The target is a regulatory protein, possibly a single domain of it: MPSFKIDLSTAVVFVATAPEPKMVNKKTGERAVDRETNASLSTVGLLVSDEGEGNLYQVTVPETGLPEGLTPGMPVRVVGLKARDWENEFNGQKRHGISFRAVALTAGA

The starting binder is a nanobody, numbered sequentially along its chain: QVQLVESGGGLVQAGGSLRLSCAASGSTSSIRFVGWYRQAPGKQRELVAAIILMSSIVYADSVKGRFTLSRDNAKNTVYLQMNSLKPEDTAVYYCNVYTETNYWGQGTQVTVSS

Folding the sequences together gives this model.
């Protein structure tokens, strides 16, 4: 499935939830990694306010693209935000959703 | 500097309602973000609802339609009205504001019994 670039040029973005390691297997502690760079991946909650509307997104970001000290409520800029549809099957039931990934976050305005 | 005082937590049966309050004092004119978060034992702290730049209100999907965030600017107080409460809403609820840094309240316990 193709990914879609998300235009944030008119948006203001805040950290909703601080970055947390993205796991492949929580029991073993195995981390998810970027397939091209082998950088470990984290997920971060972002609040996006655009044209009077606010939305909450869970966004995957490589740790090489995360500044230190991100805390809830802190404003950030988002580099390279993309969305992609996904679908899989679990116990005979189809599940689907949208995943979000960004190249980096930068602190500030 | 901002000080936050949360109140309104308690024990309630499923299907019931509670209203949480977060009263802010100190240098409140620079607040850019006000959020309610919750944390259940052994779980990550998660966003429940937030007001961004005094206009945009965002809710977590799990609480949309049940919780309402509002404010009283004269009292510098933000309210979280929680209706149709479920046992999975049980958590410590924290108020957070952002100016140039974060300020957190001490938390208020909400317990929803089945």
């Amino acid at each position: 499935m193709p990914s879609f670039k998300i235009d944030l040029s008119t948006a203001v973005v805040f950290v909703a939830t601080a970055p947390e390691p993205k796991m492949v297997n929580k029991k073993t502690g195995e981390r998810a990694v970027d397939r091209e760079t082998n950088a470990s991946l984290s997920t971060v909650g972002l609040l996006v306010s655009d044209e009077g509307e606010g939305n909450l997104y869970q966004v995957t970001v490589p740790e090489t693209g995360l500044p230190e000290g991100l805390t809830p409520g802190m404003p950030v800029r988002v580099v390279g935000l993309k969305a992609r549809d996904w679908e899989n099957e679990f116990n005979g039931q189809k599940r689907h959703g949208i995943s979000f990934r960004a190249v980096a976050l930068t602190a500030g305005a | 500097q901002v000080q936050l005082v949360e109140s309104g937590g308690g024990l309630v049966q499923a299907g019931g309602s509670l209203r949480l309050s977060c009263a802010a004092s100190g240098s409140t004119s620079s607040i850019r973000f006000v959020g309610w978060y919750r944390q259940a034992p052994g779980k990550q702290r998660e966003l429940v609802a937030a007001i961004i730049l005094m206009s945009s209100i965002v809710y977590a999907d799990s609480v949309k339609g049940r919780f309402t965030l509002s404010r009283d600017n004269a009292k510098n107080t933000v309210y979280l009205q929680m209706n149709s409460l479920k046992p999975e809403d049980t958590a410590v609820y924290y108020c957070n504001v952002y100016t140039e840094t974060n300020y957190w309240g001490q938390g208020t316990q909400v317990t929803v019994s089945s």

All structures and binding effects described here are predicted by computation, and none has been measured.

## Step 1: R32L/I52V

With R32L in CDR1 and I52V in CDR2, predicted binding is reduced, so the starting design remains the running best. There, R32 only grazes target F14 and P75, while I52 rests against the hydrophobic strand residues F14 and L47 of the target. The variant cannot be placed reliably, so its contacts cannot tell us which replacement is responsible.

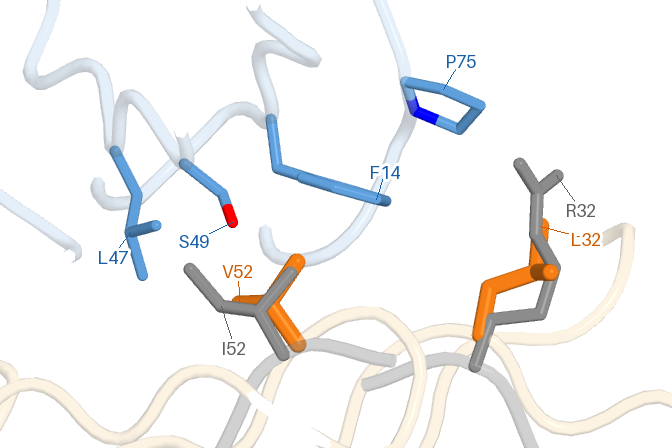
R32L and I52V, with old side chains in gray, new ones in orange, and target F14, L47, S49 and P75 in blue. Throughout, dashed lines are the polar contacts of just the one model drawn; the discussion ignores those that don't recur across predictions.

## Step 2: I52E/N96L

Pairing I52E with N96L in CDR3 leaves predicted binding essentially unchanged, and neither is kept. The glutamate retains target F14 but trades target L47 for a hydrogen bond to target S49. The leucine settles against target P72, which N96 only brushes. Nearby, binder S56 moves its hydrogen bonding from target S49 to the backbone of G52 and G54, and target V12 and L47 lose contact with binder L53 and L47, respectively. Gains and losses may simply cancel.

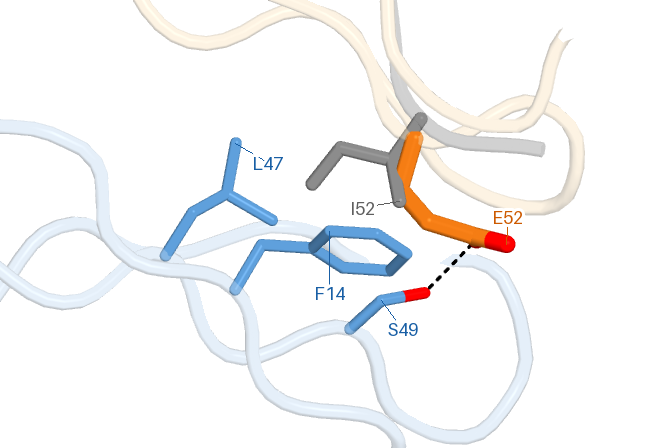
I52E beside target F14, L47 and S49.

## Step 3: F33Y/N102S

Predicted binding is improved by F33Y in CDR1 together with N102S in CDR3, and this becomes the running best. Y33 lies against target F14, L47 and G73, just as the phenylalanine does. S102 preserves the asparagine's hydrogen bonds to target T71 and the backbone of P72, using a shorter side chain. With the same partners before and after, the contacts do not explain the gain.

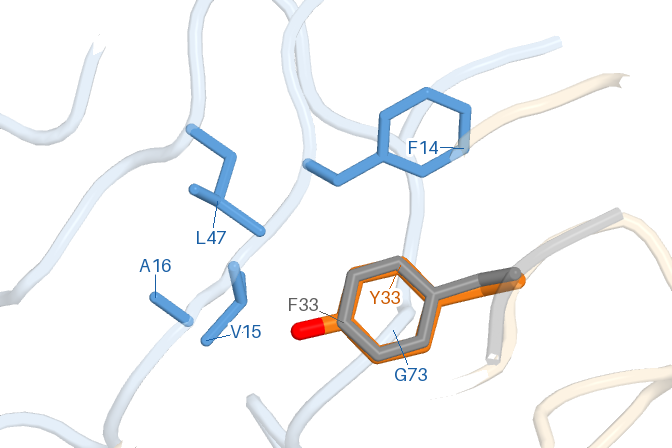
F33Y among target F14, V15, A16, L47 and G73.

## Step 4: I52F/V58R

The CDR2 pair I52F/V58R greatly reduces predicted binding and is discarded. In the running best, I52 meets target F14 and L47, and V58 sits against target L47, G54 and N55. No dependable binding geometry emerges for the variant. A bulky ring and a long, charged side chain may be hard to accommodate where compact aliphatic residues surround the target's leucine.

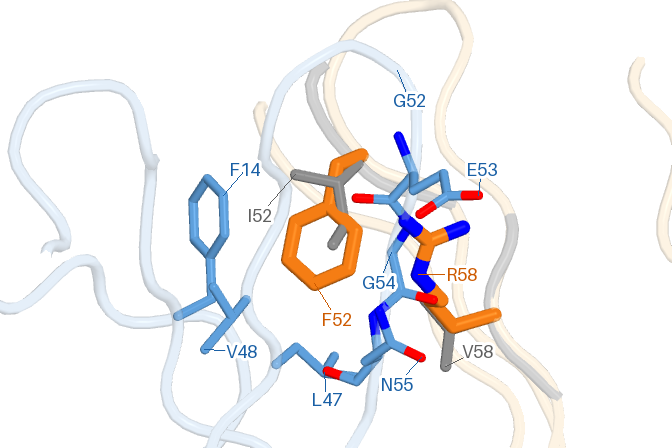
I52F/V58R laid onto the earlier design's pose, with target F14, L47, G54, N55 and their neighbours.

## Step 5: R32Q/S56T

Combining R32Q with S56T in CDR2 improves predicted binding, and both are carried forward. The arginine's faint contact with target F14 disappears, and Q32 finds no lasting partner. T56 gives up the serine's hydrogen bond to target S49 and only skims target S49, G52, E53 and G54. Nothing here accounts for the improvement, although it suggests that this hydrogen bond is dispensable.

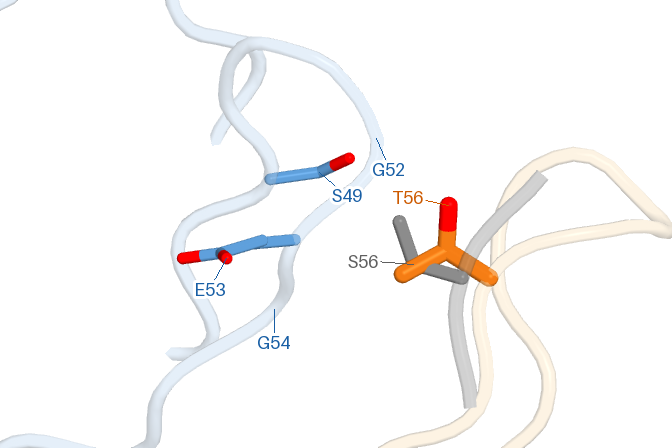
S56T next to target S49, G52, E53 and G54.

## Step 6: I52K/L53W

When I52K and L53W enter CDR2 together, predicted binding is sharply reduced, and the running best stands. I52 and L53 cover a hydrophobic stretch of the target, sharing F14 and reaching L47 and V12, respectively. The variant has no trustworthy pose. Burying a lysine's charge could be costly, as could fitting a tryptophan into a leucine's space.

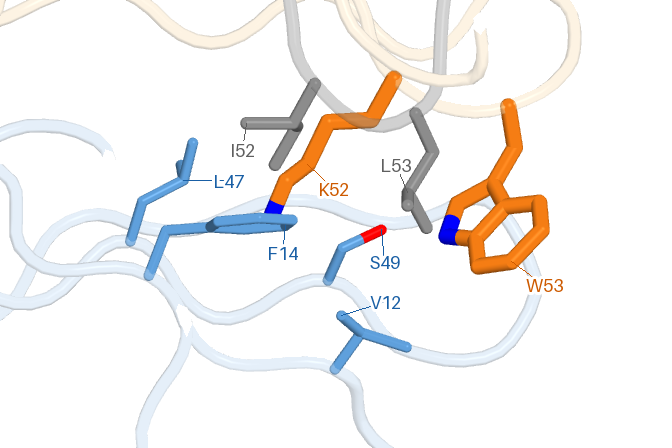
I52K/L53W with target V12, F14, L47 and S49.

## Step 7: N96D/S102N

N96D, combined with the reversion S102N, reduces predicted binding, so neither is retained. D96 is as marginal a neighbour of target P72 as N96, and N102 donates or accepts hydrogen bonds with the same partners as serine, target T71 and the P72 backbone. The contacts leave the loss unexplained. A charge beside the nonpolar proline may be unfavorable, serine may suit position 102 better, or both.

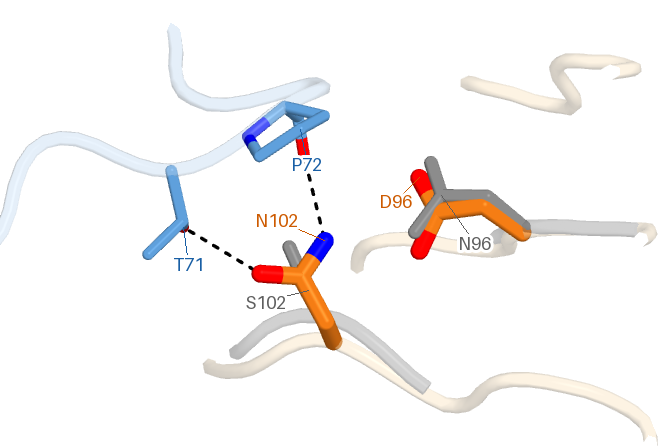
N96D and S102N near target T71 and P72.

## Step 8: I52V/N96M

With I52V/N96M, predicted binding is improved, giving a new running best. The smaller V52 still reaches target F14 and L47, and M96 now lies properly against target P72, although the binder's framework L47 loses touch with target L47.

A flexible, nonpolar methionine is a plausible partner for a proline ring, but it cannot take sole credit. I52V also appears in step 1, with the opposite outcome, which shows how much the accompanying replacement and background matter.

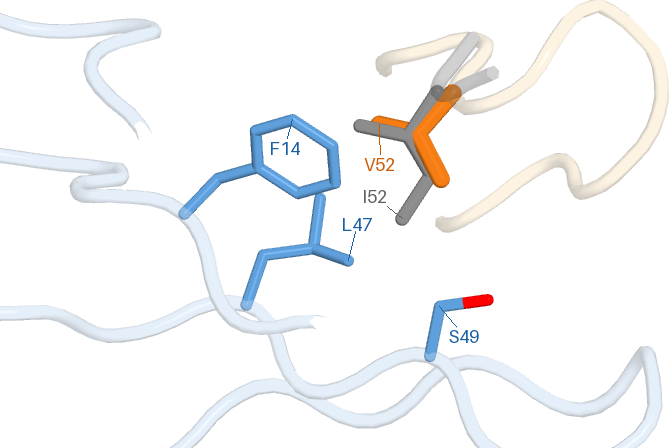
I52V alongside target F14, L47 and S49.

## Step 9: L53I/Y98V

Predicted binding is greatly reduced by L53I with the CDR3 replacement Y98V, and the pair is dropped. L53 contacts target V12 and F14, whereas its isomer I53 holds no steady contact. Y98 spans the target loop at G73, M74 and P75, but valine reaches only G73.

CDR2 picks up contacts with target S49 and G52, while T56 loses target E53 and S102 loses its hydrogen bond to target T71. The new interactions apparently cannot make up for the lost coverage.

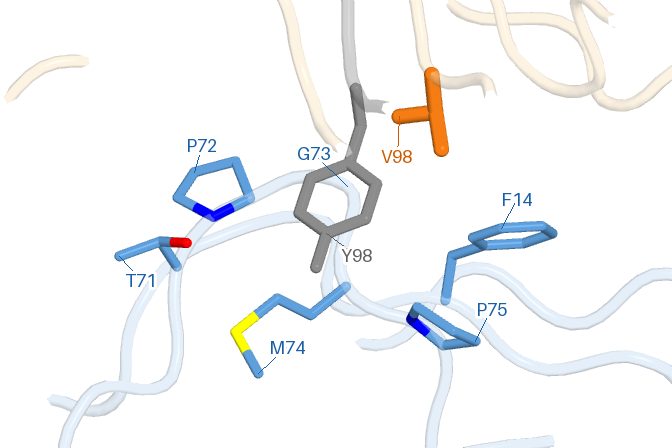
Y98V with target F14 and the loop from T71 to P75.

## Step 10: V52W/Y98L

V52W/Y98L strongly reduces predicted binding and is not kept. No reliable pose is available to compare with V52 on target F14 and L47, or with Y98 along target G73 to P75. Tryptophan may overfill the valine's site, and leucine lacks the broad, flat face that tyrosine offers the loop.

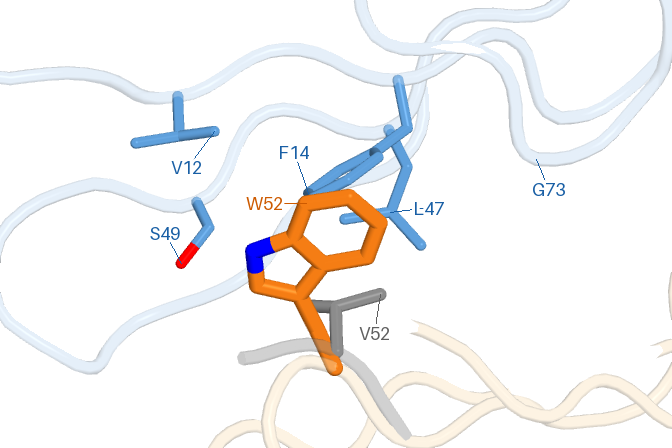
V52W superimposed on the earlier design's pose, with target V12, F14, L47, S49 and G73.

## Step 11: V58R/S102N

With V58R/S102N, predicted binding is greatly reduced, leaving the running best in place. V58 touches target L47, G54 and L56, and arginine retains L47 and G54 but loses L56. N102 preserves the hydrogen bonding to target T71 and P72, and T56 gains a hydrogen bond to target S49.

As in step 4, arginine at 58 accompanies a large loss, suggesting that its charge or length is poorly suited to the target's leucines. S102N, also present in step 7, may contribute.

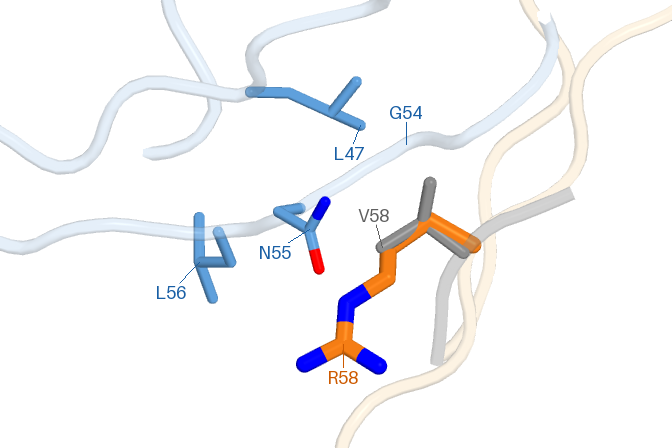
V58R beside target L47, G54, N55 and L56.

## Step 12: T56Y/S102G

Introducing T56Y/S102G sharply reduces predicted binding, and the variant is set aside. Binder position 56 shifts its contact from target E53 to G52. G102 has no persistent contact, so the serine's hydrogen bonds to target T71 and the P72 backbone are gone. Losing that polar anchor is a plausible cause, though added CDR3 flexibility or the tyrosine's bulk could also matter.

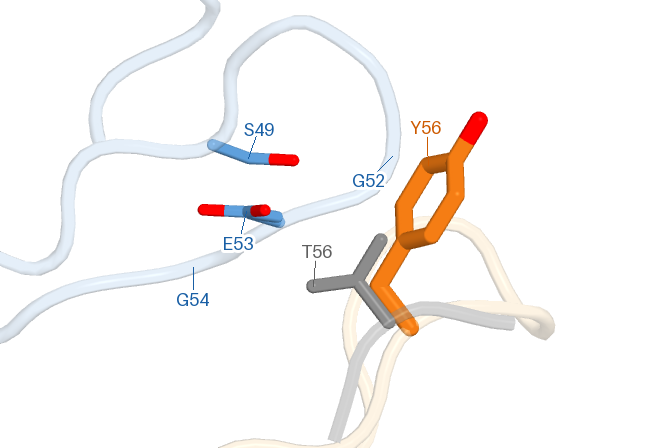
T56Y near target S49, G52, E53 and G54.

## Step 13: Y33H/V52I

Predicted binding is reduced with Y33H/V52I, so Y33 and V52 stay. Histidine keeps target F14 and G73 but no longer reaches target L47. I52 adds target S49 to the valine's partners, and binder L47 regains target L47. Meanwhile, L53 loses target V12 and S102 loses its hydrogen bond to target T71. The smaller, more polar ring may cover this hydrophobic patch less well, but its effect is not isolated.

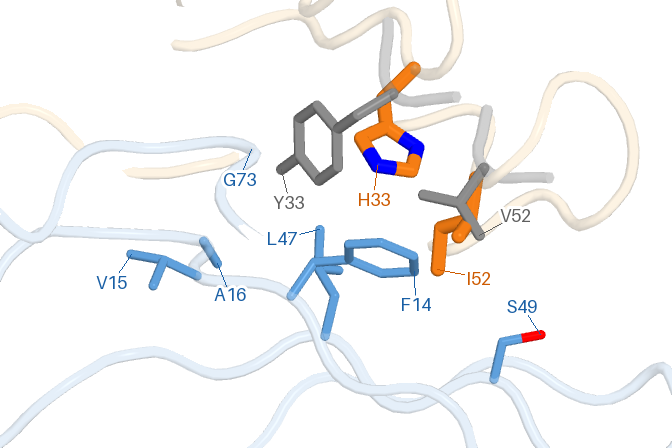
Y33H/V52I among target F14, V15, A16, L47, S49 and G73.

## Step 14: Y98D/S102A

The CDR3 pair Y98D/S102A leaves predicted binding greatly reduced and is rejected. Aspartate keeps target G73 but gives up M74 and P75. Alanine, lacking the serine's hydroxyl, loses the hydrogen bonds to target T71 and P72 and merely grazes the proline. Both replacements thus appear to loosen the hold on the same target loop, and a new hydrogen bond from T56 to target S49 does not compensate.

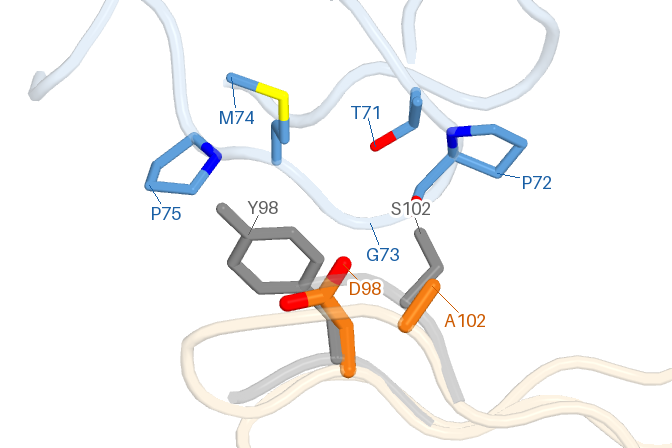
Y98D/S102A along target T71, P72, G73, M74 and P75.

## Step 15: V52S/Y98M

For V52S/Y98M, predicted binding is strongly reduced, and the running best holds. The variant's position on the target is uncertain, so we can reason only from the old contacts. Serine would offer target F14 and L47 less nonpolar surface than valine, and methionine may not reproduce the rigid ring's fit along target G73 to P75.

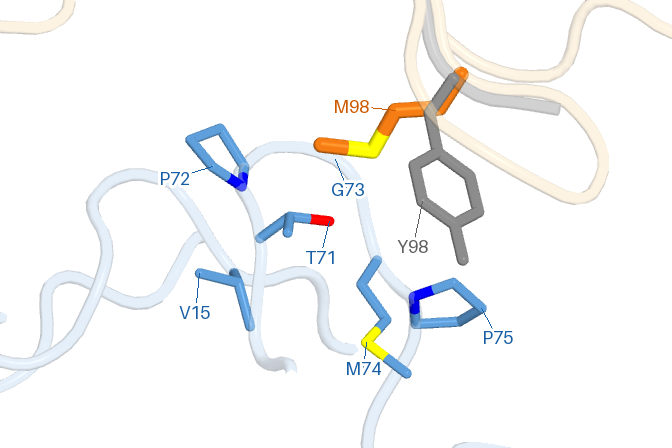
Y98M overlaid on the earlier design's pose, with target V15 and T71 to P75.

## Step 16: T56S/Y98L

T56S/Y98L greatly reduces predicted binding and is not adopted. In the running best, T56 leans on target E53 and Y98 covers target G73 to P75, but the variant yields no convincing pose. Earlier designs dock with serine at 56, so the loss of tyrosine is the likelier cause.

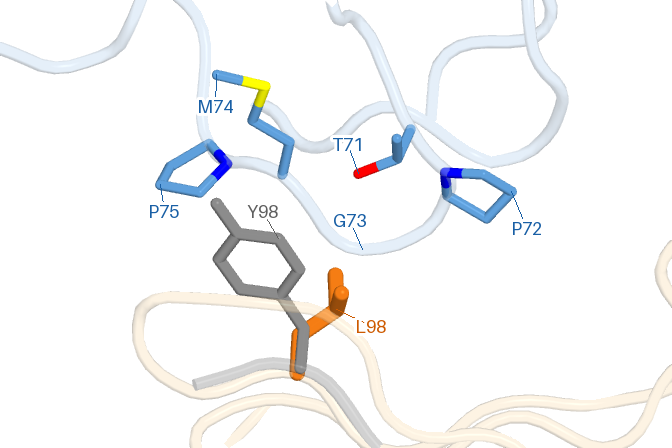
Y98L placed on the earlier design's pose, beside target T71 to P75.

## What this target wants

The best design overall is the one from step 8, carrying R32Q/F33Y/I52V/S56T/N96M/N102S. Its predicted binding is greatly improved over the start, and its interface is modelled with confidence.

Its sequence is: QVQLVESGGGLVQAGGSLRLSCAASGSTSSIQYVGWYRQAPGKQRELVAAIVLMSTIVYADSVKGRFTLSRDNAKNTVYLQMNSLKPEDTAVYYCMVYTETSYWGQGTQVTVSS

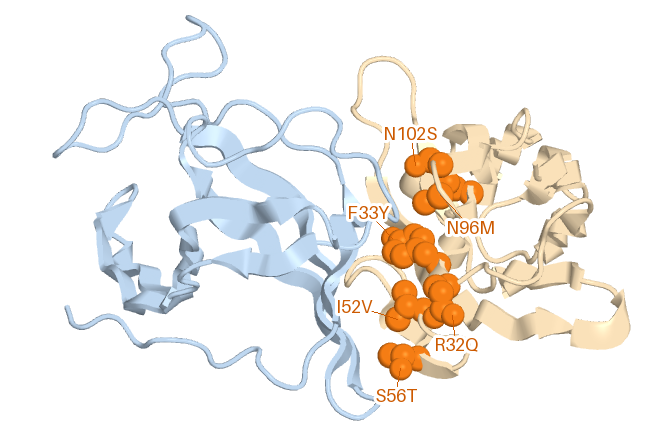
The whole final complex, with the target in pale blue, the binder in pale orange and side chains that differ from the start as orange spheres.

The predictions favor nonpolar coverage of the target's strand residues V12, F14, L47 and L56. The binder supplies this with tyrosine at 33, leucine at 53 and compact valines at 52 and 58. Around them, framework L47 meets target L56, Q44 meets target E20, and Y37 hydrogen bonds to the backbone of target A16, though these framework positions are never varied. Glutamine at 32 and threonine at 56 are favored as a pair, for reasons the contacts do not reveal.

On the target loop from T71 to P75, the predictions favor tyrosine at binder position 98, since every variant that replaces it suffers a large predicted loss. They also favor a small hydrogen-bonding serine at 102 and a nonpolar methionine at 96, which joins binder Y37 and W104 around target P72.

The predictions argue against aromatic residues, lysine or serine at 52, isoleucine or tryptophan at 53, and arginine at 58. They also disfavor histidine at 33, tyrosine at 56, aspartate at 96 and removal of the hydrogen-bonding side chain at 102. Because every replacement is tested with a partner, these preferences are firmest where they recur in different pairs, as they do at position 98.